Scientist: The target is bacterial large ribosomal subunit protein uL13: MEKIIVDAQNKSLGRLSTEIAYYLQGKHRTDYDPSKDFPVFVYVKNLDKVKFTGKKFDQKVFYKHTGYIGHLKEIKLKDLWGKNKLKVLKLVLSRMLPKNKLREKRLKRIKLLEENGQTTSSFN

The starting minibinder is: PTKEELREEFYNQFKFLFEEDDDEEFYNILMDMFDSYMDEYYEENGGEYPDDADEFIDEFLDYLFN

This is the structural model for those sequences.
């Protein structure tokens, strides 16, 4: 079992995700074997300080017609991020991990790092 | 595939995100986005969905974050 701390500050969501996917797959290890599950746990700090560039994040909008007459619900990507940053990170990471039996296990190995060195179990 | 079958496949791939903490609002927001994407796809593609659900879901996620 290996534990790696990744600092998200001033990284784009895409670059952060690429780095985490590299570690979760064990590609950083000299004994890397794509057929083996070597458990690598990634602890992310400063996820709230991820750098968003361009206008897509602030302006990406989906519209859904509700059952309410004449009503159109505006759905924004930034609202999803505001609800749960770790889950959004896992969604992005899901694209970058091989679609095999290990993907879900690897996504569960990402955790938030608390300032005092503790991890939260609620994001397990 | 039907819209409902695609929706179920998306749910099955990501249900582990929703089972841990009962975050119903996160789930509702995400599924609303996927529903909207499916509706737009259907209208733009002559009333059809693609045969490969995994590829469709990958395209949605790429569209969402890029």
């Amino acid at each position: 079992m290996e534990k790696i701390i990744v600092d998200a500050q001033n990284k784009s969501l895409g670059r952060l995700s690429t780095e985490i996917a590299y570690y979760l797959q064990g590609k950083h290890r000299t004994d890397y074997d794509p057929s083996k599950d070597f458990p690598v746990f990634v602890y992310v700090k400063n996820l709230d300080k991820v750098k968003f560039t361009g206008k897509k994040f602030d302006q990406k909008v989906f519209y859904k017609h509700t059952g309410y007459i004449g009503h159109l619900k505006e759905i924004k990507l930034k609202d999803l991020w505001g609800k749960n940053k770790l889950k959004v990170l896992k969604l992005v990471l899901s694209r970058m991990l091989p679609k095999n039996k290990l993907r879900e296990k690897r996504l569960k190995r990402i955790k938030l790092l608390e300032e005092n060195g503790q991890t939260t179990s609620s994001f397990n | 595939p039907t819209k409902e079958e695609l929706r179920e496949e998306f749910y099955n791939q990501f249900k582990f995100l929703f089972e841990e903490d009962d975050d119903e609002e996160f789930y509702n927001i995400l599924m609303d986005m996927f529903d909207s994407y499916m509706d737009e796809y259907y209208e733009e593609n002559g009333g059809e969905y693609p045969d490969d659900a995994d590829e469709f879901i990958d395209e949605f996620l790429d569209y969402l974050f890029n």

Colleague: The structures and binding effects are computed rather than measured, and may be mistaken.

Scientist: What happens to binding in the mutant with F to Y at position 14, F to W at 16, I to M at 29 and S to A at 36?

Colleague: It likely goes up, making this the parent sequence for further mutations. Y14's hydroxyl adds a hydrogen bond to target S94. W16 reaches target K90, M29 reaches target I75 and D79, and A36 loses a hydrogen bond to target Y63's backbone. No single mutation can take the credit.

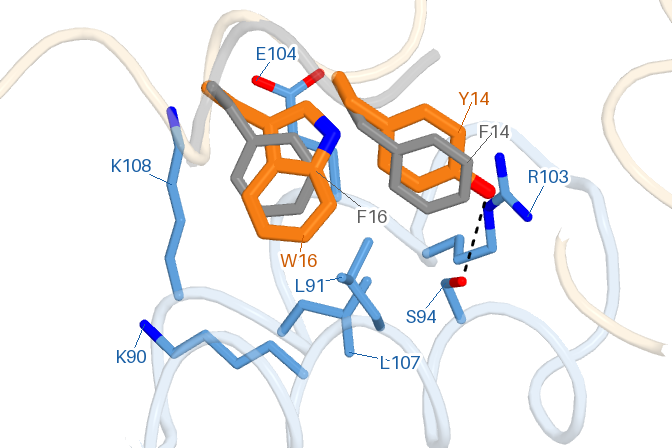
F to W at 16 and F to Y at 14 near target K90, S94 and L107, with old side chains gray, new ones orange and target residues blue. The close-ups each come from a single predicted structure, whose polar contacts are dashed; the text counts only contacts that most of the models share.

Scientist: Is binding gained or reduced with Y to S at position 14, D to S at 23, M to K at 29 and M to Q at 33?

Colleague: Greatly reduced, by prediction, so the parent sequence stays. The mutant cannot be placed reliably. Polar replacements for M29 and M33 may suit the target's hydrophobic I75 and L80 poorly.

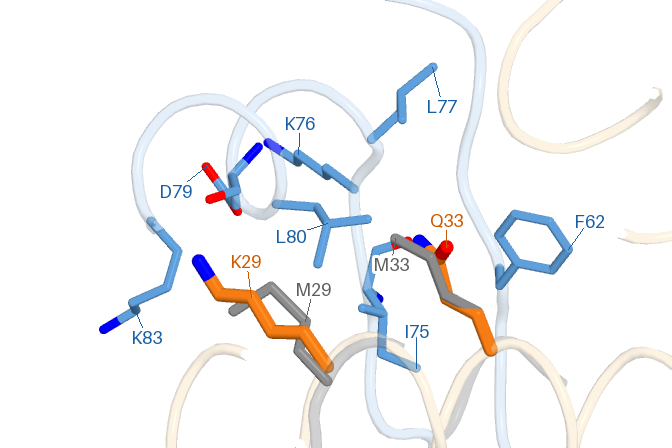
M to Q at 33 and M to K at 29, overlaid on the parent's pose near target F62, I75 and L80.

Scientist: Does the mutant with D to N at position 62 and L to M at 64 outperform the parent sequence?

Colleague: It is predicted to, and replaces it. N62 rests against target R95 instead of forming a salt bridge, while M64 touches target F62 and L77 as leucine did. These contacts don't explain the gain.

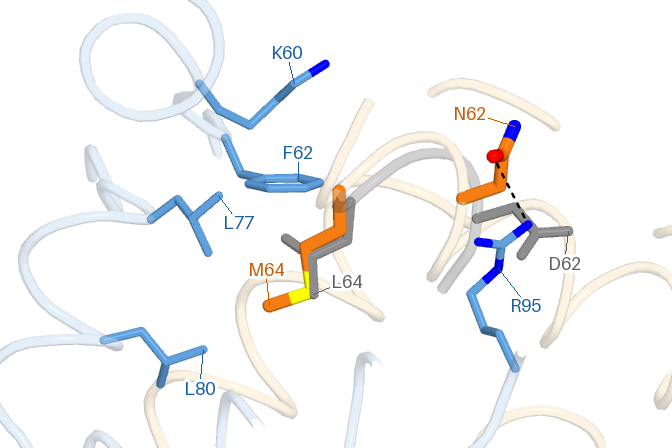
L to M at 64 and D to N at 62, near target F62, L77 and R95.

Scientist: Do D to W at position 32 and L to Q at 61 weaken or strengthen binding?

Colleague: They weaken predicted binding and are dropped. W32 touches more of the target but forfeits salt bridges to its K64 and K73. Q61 trades packing against target R95 for a hydrogen bond to S94. Charge pairing may matter more than bulk here.

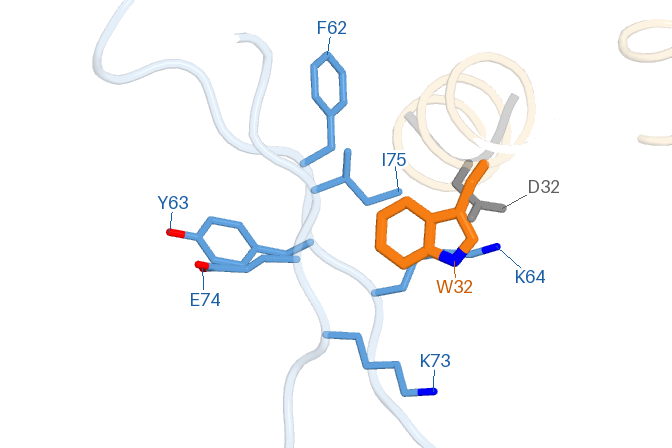
D to W at 32, near target K64, K73 and I75.

Scientist: If the binder carried T to S at position 2, L to I at 30, D to S at 52 and M to L at 64, would binding get stronger?

Colleague: No, it is expected to stay about the same, and the parent sequence stands. Positions 2 and 52 make no lasting contact, I30 adds target L80, and L64 keeps target F62 and L77. Either hydrophobic residue seems acceptable at 64.

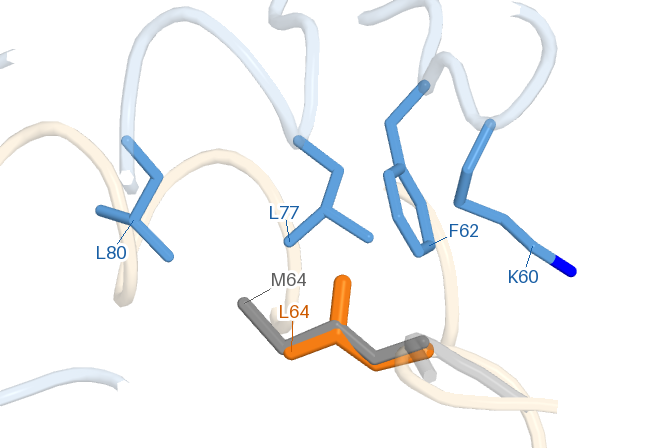
M to L at 64, near target F62 and L77.

Scientist: Do K to A at position 3, F to L at 18 and L to I at 30 make this binder stickier?

Colleague: Yes, stickier in the model, and all are kept. Position 3 stays off the interface, 18 still only grazes target K87, and 30 eases away from target L91. The contacts offer no clear reason for the improvement.

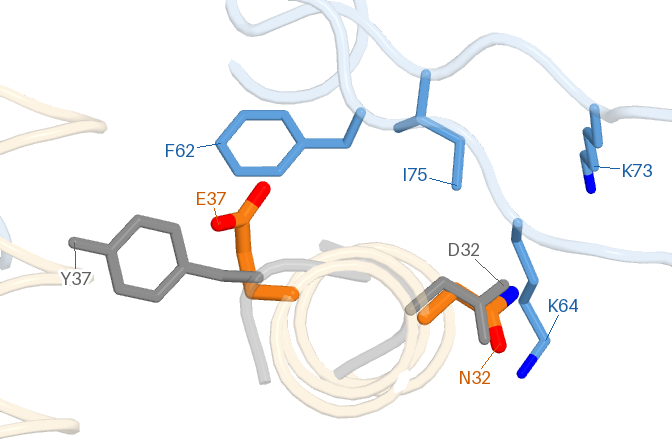
Scientist: What happens to binding with T to S at position 2, D to S at 52, I to V at 57 and E to L at 59?

Colleague: Before that one, the order needs correcting. One mutant precedes the mutations at 3, 18 and 30 and is compared with the parent sequence lacking them: E to S at position 25, D to N at 32, Y to E at 37 and L to G at 61. Its predicted binding is far weaker, and it is discarded. S25 and N32 lose salt bridges to target K83, K64 and K73, E37 puts a charge against target F62, and G61 scarcely reaches target R95. Lost charge pairing plausibly contributes. The mutations at 3, 18 and 30 then follow and give the new parent sequence, in which binder E20 gains a backbone hydrogen bond to target K87.

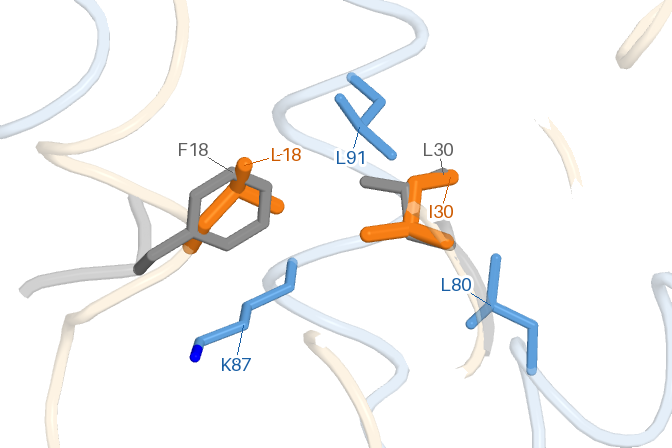
L to I at 30 and F to L at 18, near target L80, K87 and L91.

Scientist: And on that parent, what happens with those mutations at 2, 52, 57 and 59?

Colleague: Predicted binding goes up, and all carry forward. None of these positions contacts the target steadily, before or after, so the effect may be indirect. Elsewhere, binder D54 gains a salt bridge to target K99, and binder F65 reaches target R95.

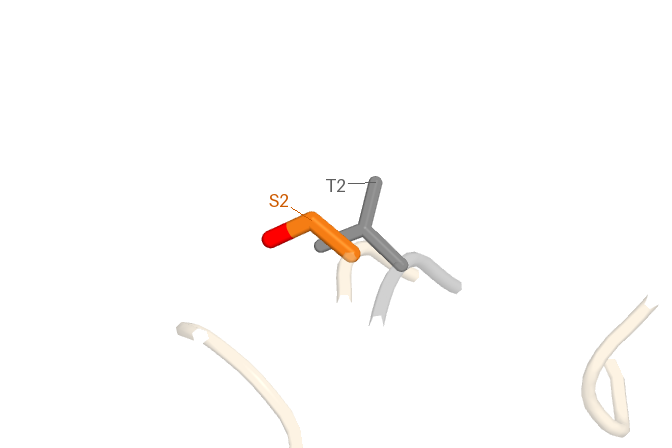
T to S at 2, with no target residue close enough to draw.

Scientist: Does the mutant with I to Y at position 30 and F to V at 65 outperform the parent sequence?

Colleague: No, it is predicted to underperform badly and is dropped. Y30 keeps target L80. But where F65 spanned target L77, V88, L91, V92 and R95, valine reaches only V92, probably leaving that largely hydrophobic patch underfilled.

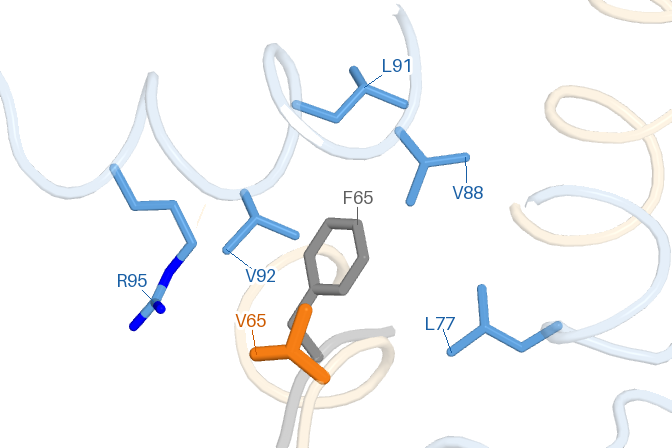
F to V at 65, near target L77, V88, L91 and V92.

Scientist: Do L to Y at position 17 and Y to Q at 63 weaken or strengthen binding?

Colleague: They weaken it in the model, so neither is kept. Y17 retains leucine's contacts and adds a hydrogen bond to target K87's backbone. Q63 leaves target F62 for K56, F57 and L77, while binder Y14 loses target S94. The new contacts apparently fail to offset the losses.

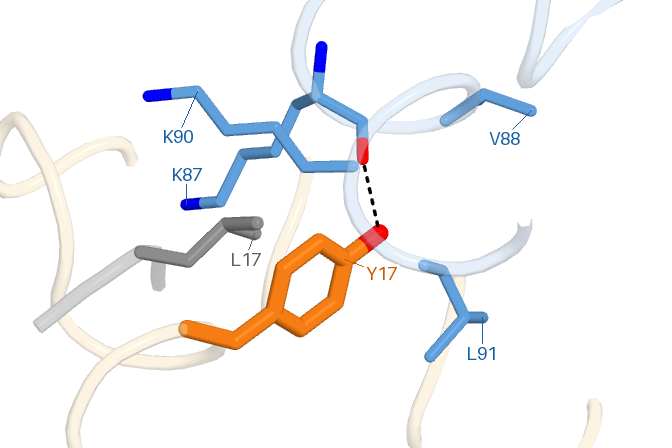
L to Y at 17, near target K87, K90 and L91.

Scientist: With E to Q at position 20, E to L at 25 and M to E at 33, would binding get stronger?

Colleague: No, it is expected to weaken sharply, and the parent sequence stays. Q20 and L25 lose salt bridges to target K90 and K83. E33 pairs with target K76 but abandons F62, I75 and L80, a surface that probably disfavors charge.

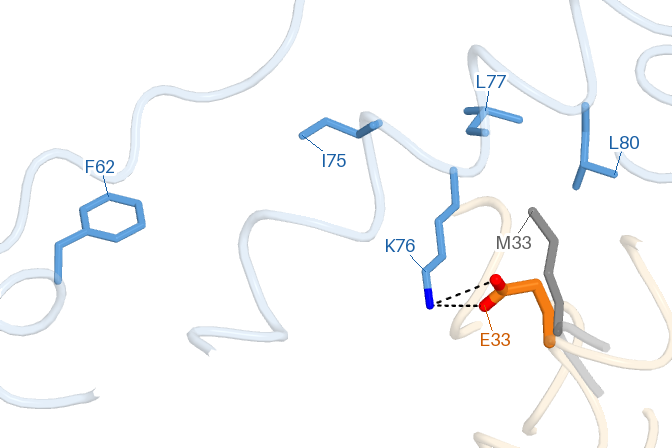
M to E at 33, near target F62, I75, K76 and L80.

Scientist: Do L to W at position 17, E to D at 25, F to Q at 26 and N to Y at 66 make the binder stickier?

Colleague: No, far less sticky by prediction, so they are discarded. Q26 hydrogen-bonds to target N84 but loses the ring's packing against L80 and V88, and the shorter D25 loses target K83. These seem the likelier costs, since W17 keeps its neighbors and position 66 remains marginal.

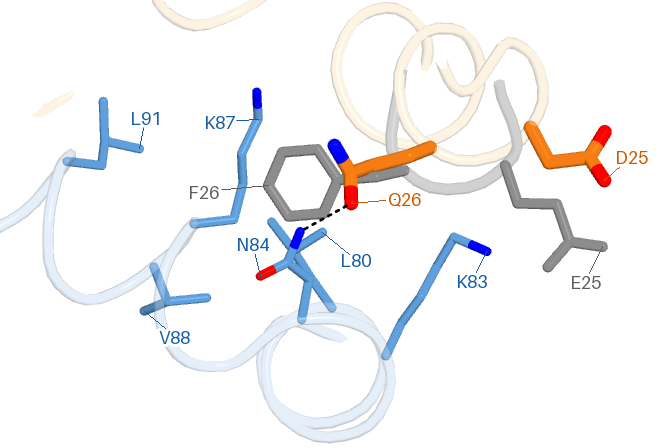
F to Q at 26 and E to D at 25, near target L80, K83, N84 and V88.

Scientist: What happens to binding with E to Q at position 8, D to E at 35, E to A at 43 and Y to F at 49?

Colleague: It is predicted to stay put, and the parent sequence is retained. E35 still touches target K64, though without aspartate's salt bridge. The other positions have no lasting target contact.

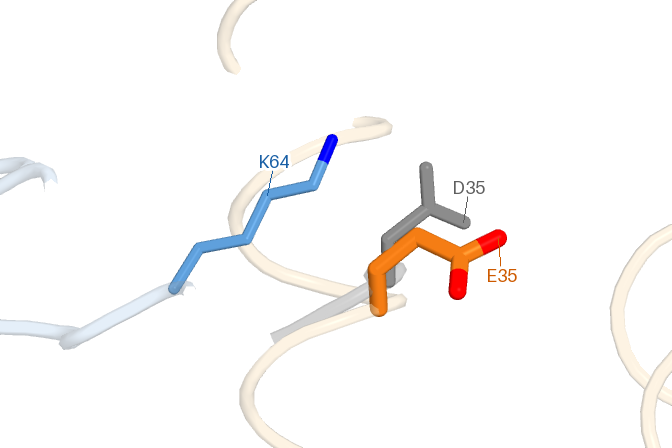
D to E at 35, beside target K64.

Scientist: Is binding gained or reduced with L to E at position 18, E to M at 25 and Y to E at 63?

Colleague: Much reduced in the model, so these are dropped. E18 loses a faint contact with target K87, and M25 touches target K83 without a salt bridge. E63 still meets target F62 and pairs with K60, but may be a poor substitute for an aromatic ring. The contacts only partly explain so large a fall.

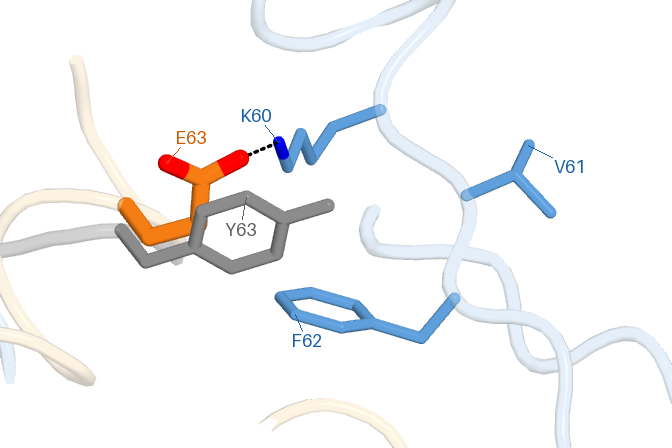
Y to E at 63, near target K60 and F62.

Scientist: Does the mutant with A to T at position 36 and F to E at 65 outperform the parent sequence?

Colleague: No, it is predicted to fall far short and is set aside. T36 keeps target F62 and swaps K64 for Y63. E65 forms a salt bridge with target R95 but loses L77, V88 and L91. As with valine, lost hydrophobic packing is the likely cost.

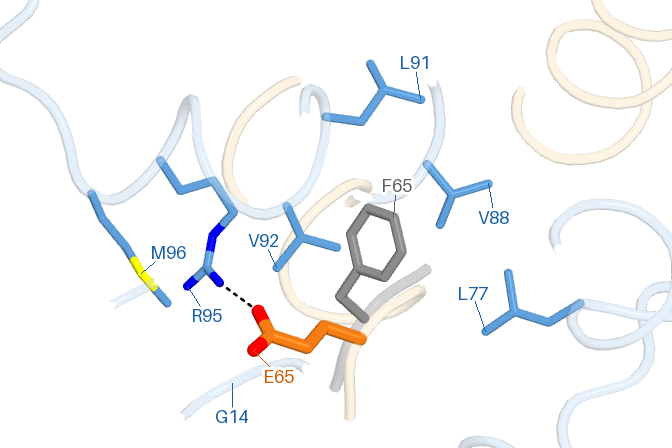
F to E at 65, near target L77, V88, L91 and R95.

Scientist: Do E to D at position 20, M to H at 33, D to R at 35 and D to T at 54 weaken or strengthen binding?

Colleague: They greatly weaken predicted binding and are not kept. D20 pairs with target K87 instead of K90, H33 loses target L80, and R35 and T54 lose salt bridges to target K64 and K99. Both packing and charge matching probably suffer.

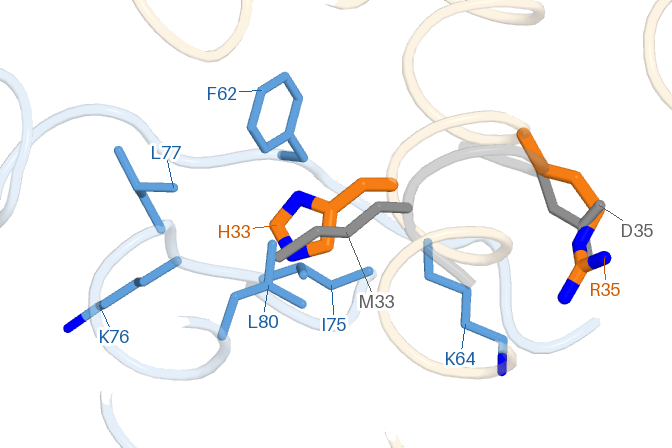
M to H at 33 and D to R at 35, near target F62, K64 and L80.

Scientist: Which design is best overall?

Colleague: The current parent sequence, predicted to bind far better than the start: PSAEELREEFYNQYKWLLEEDDDEEFYNMIMDMFDAYMDEYYEENGGEYPDSADEFVDLFLNYMFN

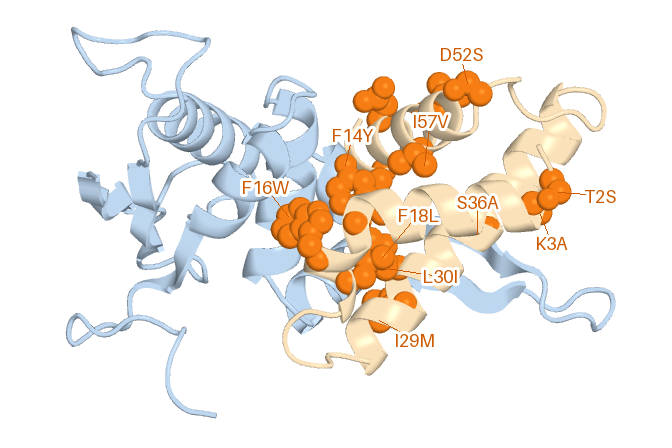
The final complex, with the target pale blue, the binder pale orange and side chains that differ from the start as orange spheres.

Scientist: What does this target want from a binder?

Colleague: The predictions favor a hydrophobic center ringed by acids, though mutations came in groups, so individual roles are inferred. Binder F26, M29, M33 and F65, with methionine or leucine at 64, cover target F62, I75, L77, L80, V88 and L91. Binder Y14, W16, L17 and Y63 extend that packing. Around it, binder E20, E25, D32, D54 and D58 pair with target lysines.

The predictions disfavor polar or charged residues at binder positions 26, 33, 63 and 65, a small side chain at 65, and losing the salt bridges at 25 and 32. Here, a new polar contact does not appear to repay lost hydrophobic packing.